Mutations in a nanobody modelled against a proteasome assembly chaperone family protein

A helical glutamate, ringed by residues of the bound nanobody, was the most distinctive feature of the modelled site on the target, a proteasome assembly chaperone family protein from Thermoproteota. All structures and binding effects described here came from computation, and none was measured.

Target sequence: MSYRPIYEEEYDGLVYLEYKQVRVEKPSFMILGLPDAGLVGVIASTHLVRTLGMEEYGGIDSPKLMPPIAVINKGAPRPPLRLFHKDNIIVLVAETAIPPAAINTLSEFIIEYARRMSIDYLVSIVGLAAPNRLEIEKPSVYWLASSDEAKSLAEKLGVKMMNDGYLVGPYALVLKEAVRKRVNNLILLAEAFMDFPDPEAAAAVLQVLSKAIGKEVDVKKLLEEAEMIRLRMKELMKQTRQALSEMRRGYEYQPPLLYT

Starting nanobody (VHH): QVQLVESGGGLVQAGGSLRLSCAASGYTDSLKIVGWFRQAPGKEREGVAAMFDFSGGTLYADSVKGRFTISRDKGKNTVYLQMDSLKPEDTATYYCAAGTSSSLLSGFSHWGQGTQVTVSS

The two are predicted to dock like this:
């Protein structure tokens, strides 16, 4: 009951909602917690919102493109994609899987929104599916960048660039659109399970993200709650696997046809 | 203080089944994750299956999904690996393993001695 939209906007079948106006301080970061391998982005962004005490200010819905699901939070209905803000940081957190039909439009909207808000760095948190994840005790983190500015930030983080491969899903389209529209997109990828929630991979990315945004993010509680997170994320993981299965077709494990 | 002992290995024809058992003794209430690993001669040890205690979540290597099933009987302090539709590529020494943390960062701290599985063509 505490949130009524003060602004609505339709974007090609999406509905953007604001409950209050926010001013993002500089240097500004927008963090994406979209569902993919291991739900690394969702788990990491949810923990970030909690740890920083961020406030919800809006969200994204689609009556035509999203499933008929209302997220209920403290008795109030929320959109399936929720926006949080504090100081110089915005976080977008998905509560549901992204249907394939919505992926293009959502990716375009995210870039348009980042430009509108003059976001200095758009940060994608991605699970990098690893067939041997069970043998990996400490998941490695890699980066990709859409621009020299994003690369310069990434080079300070002490992790390696992802050289060759494929990205599949909404983060791939966000990266491609960011290049075209000159948005600084930094992608952080942690080795993860493909089809099983991975709080340990999320913790690994959060430690790298903490350096990128210059704010302490304690992962101890995230790791202590890992099993509860796996229970809570079970249905989202199933829906995410179903939404992405045809698009992946094994591309994520293969090198490109041409090498540099 | 936790001890793990595997049994149930042997020789089986391709397409056959085996059920491995892992008897656990000692401070078994401390075990938060259990699993099976295997190692073929000349290859690195690889994870086969794991089960988390609290969530009951299970994981499988891609090469065994749909054919192998991990389970646990806490009353008997026993972990099982049901192996169906066996292939010659499944030939390996199979190890039971367990850890005292549900975090994979802590790894598997307790290991059995292994049981041989040989799948003939």
């Amino acid at each position: 009951m505490s949130y009524r939209p003060i602004y609505e906007e339709e974007y090609d079948g999406l509905v953007y909602l604001e409950y209050k106006q926010v001013r993002v301080e500089k240097p500004s970061f927008m963090i994406l917690g979209l569902p993919d391998a291991g739900l690394v982005g969702v788990i990491a962004s949810t923990h970030l919102v909690r740890t920083l005490g961020m406030e919800e200010y809006g969200g994204i819905d689609s009556p035509k493109l999203m499933p008929p699901i209302a997220v209920i939070n403290k008795g109030a209905p929320r959109p399936p994609l929720r926006l949080f803000h504090k100081d110089n940081i915005i976080v977008l957190v998905a509560e549901t899987a992204i249907p394939p039909a919505a992926i293009n439009t959502l990716s375009e909207f995210i870039i348009e929104y980042a430009r509108r808000m003059s976001i200095d760095y758009l940060v994608s948190i991605v699970g990098l599916a690893a067939p041997n994840r069970l043998e990996i005790e400490k998941p490695s983190v890699y980066w990709l960048a859409s621009s020299d500015e994003a690369k310069s930030l990434a080079e300070k983080l002490g992790v390696k660039m992802m050289n060759d491969g494929y990205l599949v899903g909404p983060y791939a389209l966000v990266l491609k659109e960011a290049v075209r529209k000159r948005v600084n997109n930094l992608i952080l990828l942690a080795e993860a399970f493909m089809d099983f929630p991975d709080p340990e991979a999320a913790a690994a990315v959060l430690q790298v993200l903490s350096k990128a945004i210059g704010k302490e993010v304690d992962v101890k509680k995230l790791l202590e709650e890992a099993e509860m997170i796996r229970l809570r994320m079970k249905e989202l993981m199933k829906q995410t696997r179903q939404a992405l299965s045809e698009m992946r077709r094994g591309y994520e494990y293969q090198p490109p046809l041409l090498y540099t | 203080q936790v001890q793990l002992v595997e049994s149930g290995g042997g020789l089986v024809q391709a397409g056959g089944s085996l059920r491995l058992s892992c008897a656990a003794s000692g401070y078994t209430d401390s075990l938060k994750i259990v699993g099976w690993f295997r190692q073929a001669p000349g290859k690195e040890r690889e994870g086969v299956a794991a089960m988390f205690d609290f969530s009951g979540g299970t994981l499988y290597a891609d090469s065994v999904k749909g054919r192998f099933t991990i389970s646990r009987d806490k009353g008997k302090n026993t972990v099982y690996l049901q192996m169906d539709s066996l292939k010659p590529e499944d030939t390996a020494t199979y190890y039971c393993a367990a850890g005292t943390s549900s975090s994979l960062l802590s790894g598997f701290s307790h290991w059995g001695q292994g049981t041989q599985v040989t799948v003939s063509s």

Numbering is sequential along each chain rather than by an antibody scheme; residues mentioned from 133 upward are the target's, and all others the binder's. The glutamate, E227, lay in a helical stretch with L223, R230 and L231 that faced binder CDR2 and CDR3. Target F193 and F196, both loop residues, met binder L59, while target L134 and E135 met binder A50 and G47, respectively. Each trial was compared with the incumbent, the best design up to that point.

Trial 1. The F52L/S55K mutant was predicted to bind far less avidly than the incumbent, here the starting design. In CDR2, F52 had rested against target F196, E227 and R230, and S55 had hydrogen-bonded to E227 and touched L231. The mutant could not be placed reliably on the target. Losing the aromatic ring or the small hydroxyl side chain might have been responsible, but the two were not separated.

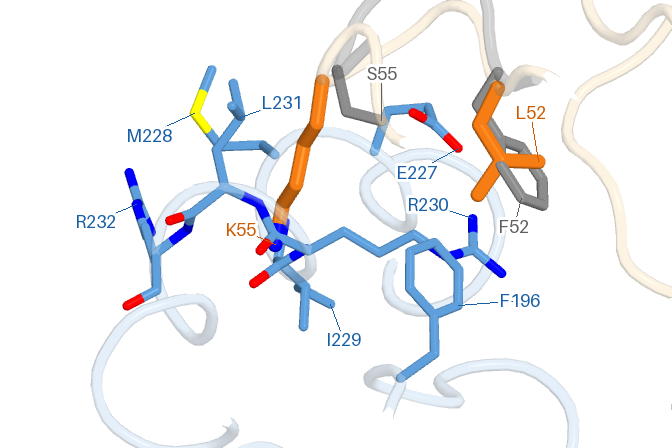
F52L/S55K laid onto the earlier design's pose near target F196, E227, R230 and L231, with old side chains gray, new ones orange and target residues blue. These views use one predicted model apiece and draw its polar contacts as dashes; the description keeps to bonds found in a majority of the models.

Trial 2. Relative to the incumbent, F54I was expected to bind about the same. The CDR2 phenylalanine had covered target E227, M228 and L231, whereas isoleucine reached only E227. The ring's wider coverage apparently added little, and F54 was retained.

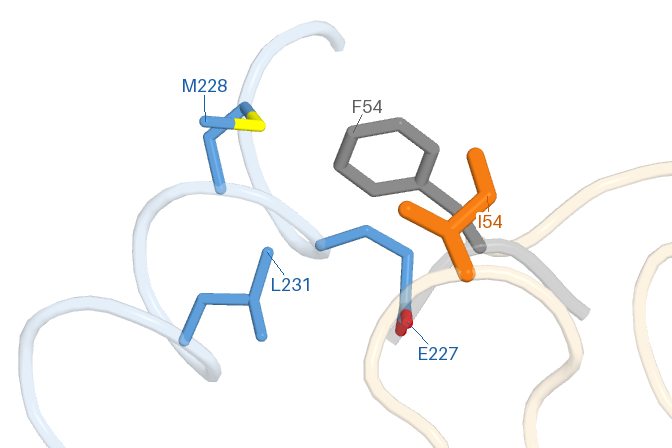
F54I with target E227, M228 and L231.

Trial 3. S103E/L104P: a worse binder, by prediction. In CDR3, S103 had grazed target E200 and L223, and the glutamate made no consistent contact. L104 had leaned on target F193 and formed a backbone hydrogen bond to E200; proline, which lacks an amide hydrogen, only brushed L223. Binder S102 also lost E227. Either the proline or an added negative charge near the target's glutamates could have accounted for the decline.

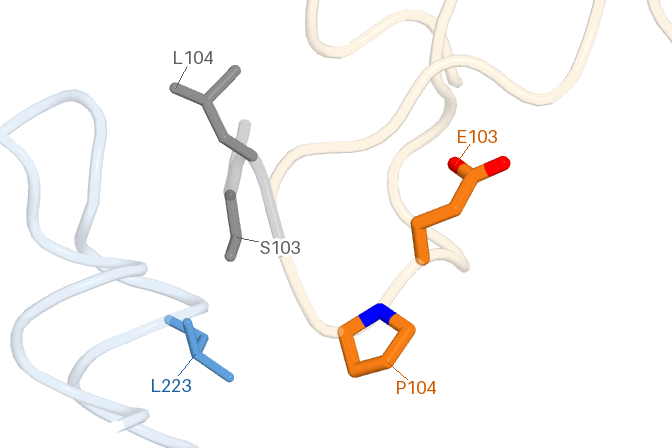
S103E/L104P near target L223, with the old binder laid onto the new pose.

Trial 4. As far as predicted binding went, S102G/S103N was beneficial, and it became the incumbent. CDR3 S102 had lain against target E227, whereas G102 formed a backbone hydrogen bond to R230. N103 settled against target E200, which serine had scarcely reached. Glycine may have let the loop approach the helix while asparagine filled space beside it, although this trial could not apportion the gain.

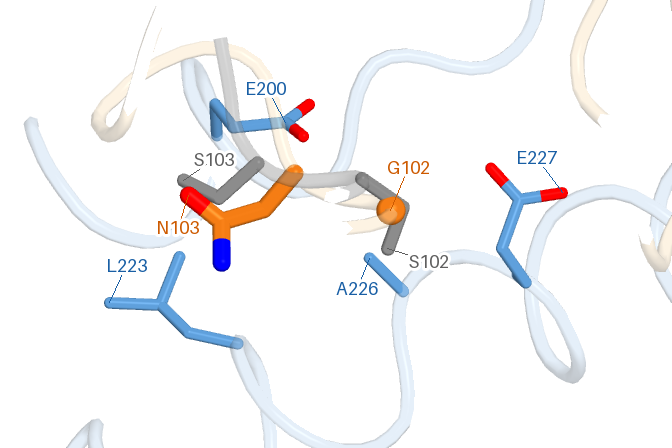
S102G/S103N with target E200, L223, A226 and E227.

Trial 5. The G102Y variant's computed affinity was lower than the incumbent's. Tyrosine lay against target E227, but the backbone hydrogen bond to R230 disappeared, and binder F108 lost its contact with L134. A bulky side chain here probably displaced CDR3.

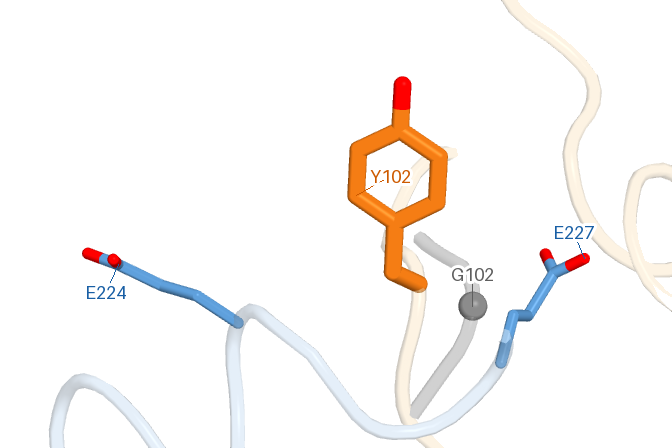
G102Y with target E224 and E227.

Trial 6. Swapped into the incumbent, T58A/N103S severely impaired predicted binding. CDR2 T58 had only skimmed target F196, and CDR3 N103 had rested on E200. No dependable pose emerged for the mutant, so the contacts could not show which mutation mattered more.

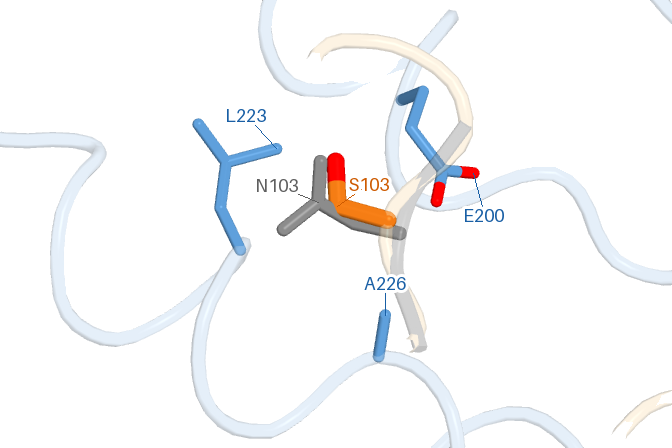
The N103S mutation of this pair, with target E200, L223 and A226.

Trial 7. The G102A/L105V mutant was expected to bind less avidly than the incumbent. A102 kept the backbone hydrogen bond to target R230 and added contact with E227. Farther along CDR3, L105 had touched target E200 and L223, but the shorter valine reached only E200. Lost hydrophobic contact with L223 was a plausible cause, though a cost from the alanine could not be excluded.

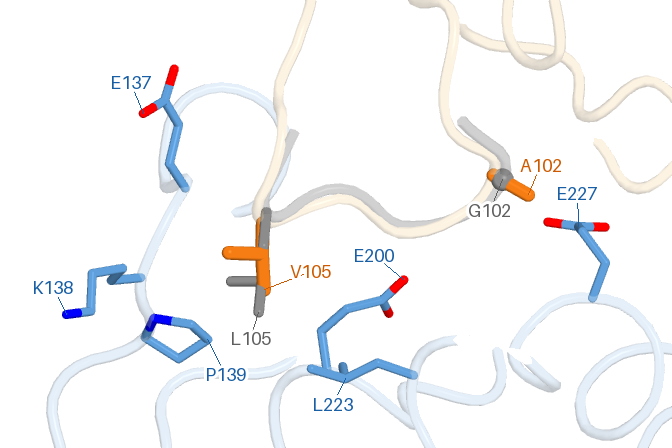
G102A/L105V with target K138, E200, L223 and E227.

Trial 8. Relative to the incumbent, L105M was predicted to bind better, and it was carried forward. Methionine preserved leucine's contacts with target E200 and L223 and also reached K138. Its longer, flexible chain may have fitted better between the leucine and the aliphatic portions of these charged residues.

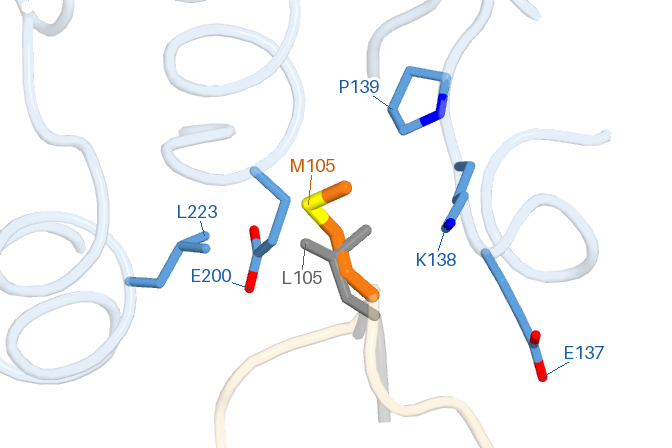
L105M with target K138, E200 and L223.

Trial 9. F54V/S55H: a worse binder in the model. V54 kept contact with target E227 and made a backbone hydrogen bond to it, but gave up M228. H55 touched target L231 and lost the serine's hydrogen bonds to E227, from which binder F52 also withdrew. Since isoleucine had been tolerated at 54, the serine's removal seemed the likelier cause, but it was not tested alone.

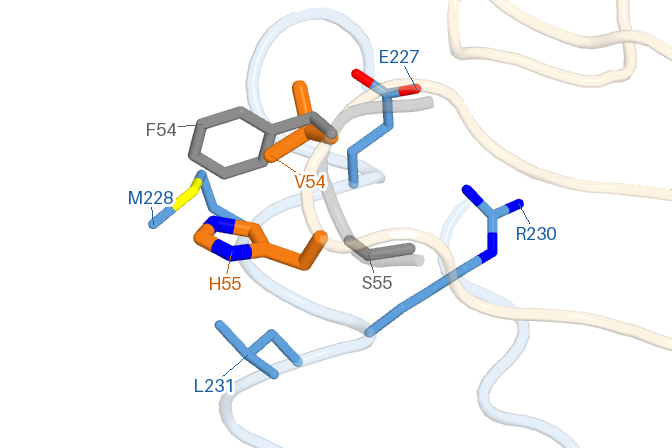
F54V/S55H with target E227, M228, R230 and L231.

Trial 10. For predicted binding, G99T was strongly beneficial, and it became the incumbent. Neither residue at this CDR3 position contacted the target consistently. Elsewhere, binder N103 gained a hydrogen bond to the backbone of target L223, and M105 lost K138. The effect was presumably indirect: a β-branched residue in place of glycine may have steadied the loop in a favorable shape.

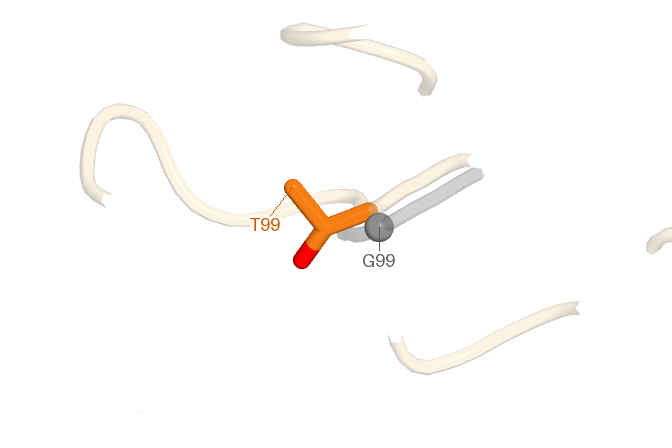
G99T, with no target residue close enough to be drawn.

Trial 11. The L104K variant's modelled affinity was far lower than the incumbent's. The CDR3 leucine had nestled against target F193 and E200. Lysine kept the backbone hydrogen bond to E200 but turned toward L134, touching it and hydrogen-bonding to the backbone of R133, L134 and I136. Binder M105 regained K138, while F54 lost a backbone hydrogen bond to E227. The new bonds apparently could not offset leaving F193 and bringing a positive charge close to R133.

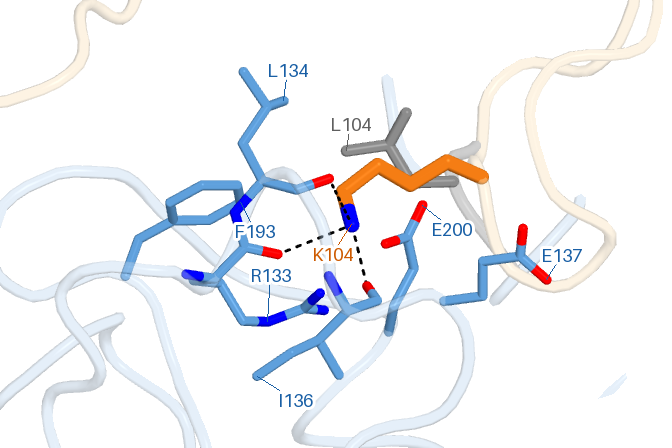
L104K with target R133, L134, I136, F193 and E200.

Trial 12. Introduced into the incumbent, F108V impaired predicted binding. The CDR3 phenylalanine had lain against target L134, whereas valine merely grazed E137. Binder A50 also lost L134, although M105 regained K138. Valine was probably too small to maintain this hydrophobic patch.

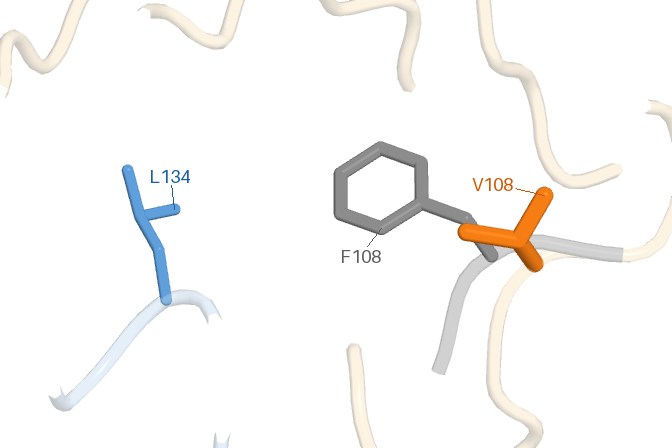
F108V with target L134.

Trial 13. The F52M/G57V mutant was predicted to bind far less avidly than the incumbent. In CDR2, M52 kept target E227 and R230 but lost F196, which position 57 only brushed as either glycine or valine. Binder S55 and G102 lost their respective contact and backbone hydrogen bond with R230, while framework K65 gained a salt bridge to target D195. As in trial 1, a large decline accompanied removal of the ring at 52, but the second mutation might have contributed.

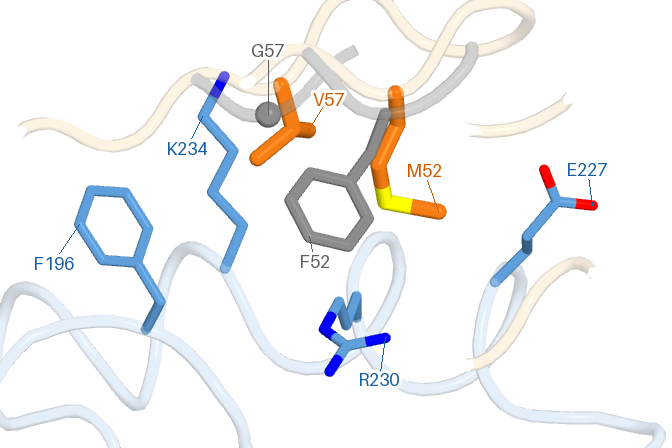
F52M/G57V with target F196, E227, R230 and K234.

Trial 14. Relative to the incumbent, N103K was expected to bind far worse. The CDR3 asparagine had rested on target E200 and hydrogen-bonded to the L223 backbone; with lysine, no credible pose was obtained. Despite the nearby glutamates, a long, positively charged side chain seemingly did not fit.

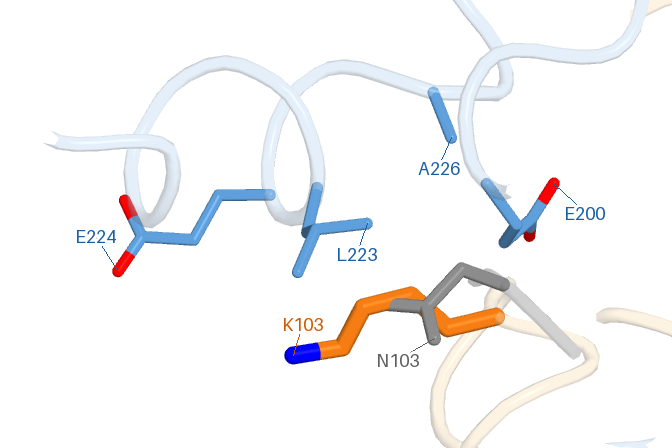
N103K with target E200, L223, E224 and A226.

Trial 15. T58F: essentially no change in predicted binding. Like threonine, phenylalanine at this CDR2 position only skimmed target F196. Binder F37 and S55 gained contact with target E135 and E227, respectively, without evident benefit, and T58 was retained.

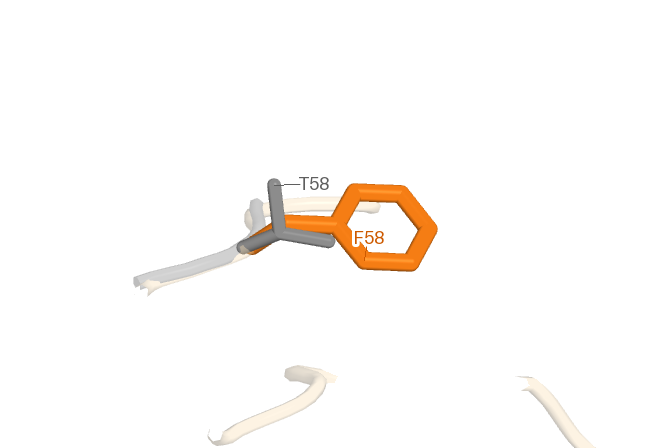
T58F, with no target residue close enough to be drawn.

Trial 16. As far as modelled binding went, N103S was detrimental. Serine stayed against target E200 and hydrogen-bonded to it, but lost asparagine's bond to the L223 backbone. Asparagine appeared to have the right length to span the two, which suggested that it had contributed to the gain in trial 4.

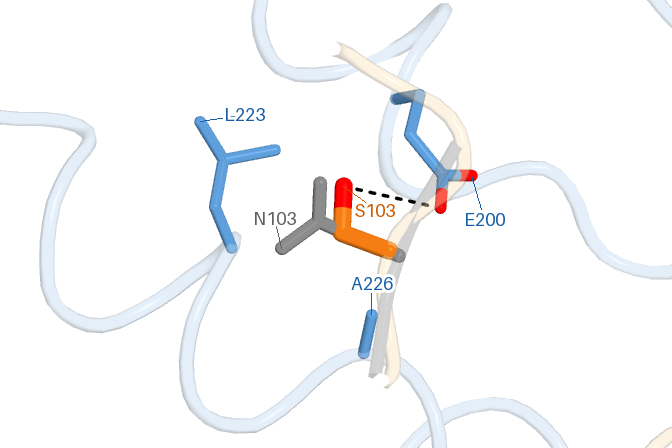
N103S with target E200, L223 and A226.

The best design overall was that of trial 10, carrying G99T/S102G/S103N/L105M, all in CDR3. It was predicted to bind far better than the starting nanobody, with a confidently modelled interface.

Final sequence: QVQLVESGGGLVQAGGSLRLSCAASGYTDSLKIVGWFRQAPGKEREGVAAMFDFSGGTLYADSVKGRFTISRDKGKNTVYLQMDSLKPEDTATYYCAATTSGNLMSGFSHWGQGTQVTVSS

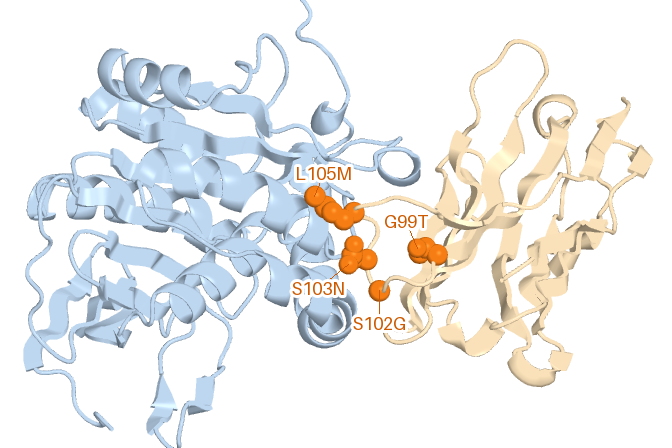
The final complex, with the target pale blue, the binder pale orange and side chains differing from the start shown as orange spheres.

For this target, the predictions favored a CDR3 with threonine at 99, glycine at 102 to bring the backbone near target R230, and asparagine at 103 between E200 and L223. They also favored hydrophobic side chains: leucine at 104 against target F193, methionine at 105 against L223 and E200, and phenylalanine at 108 against L134. In CDR2, they supported keeping aromatic F52 beside target F196 and small, polar S55 at E227, although both were changed only alongside other mutations. Position 54 tolerated isoleucine, and 58 phenylalanine. Binder G47, A50 and L59 also contacted the target but were untested. The predictions argued against a bulky ring at 102, a small side chain at 108, and lysine at 103 or 104, however acidic the neighboring target surface appeared.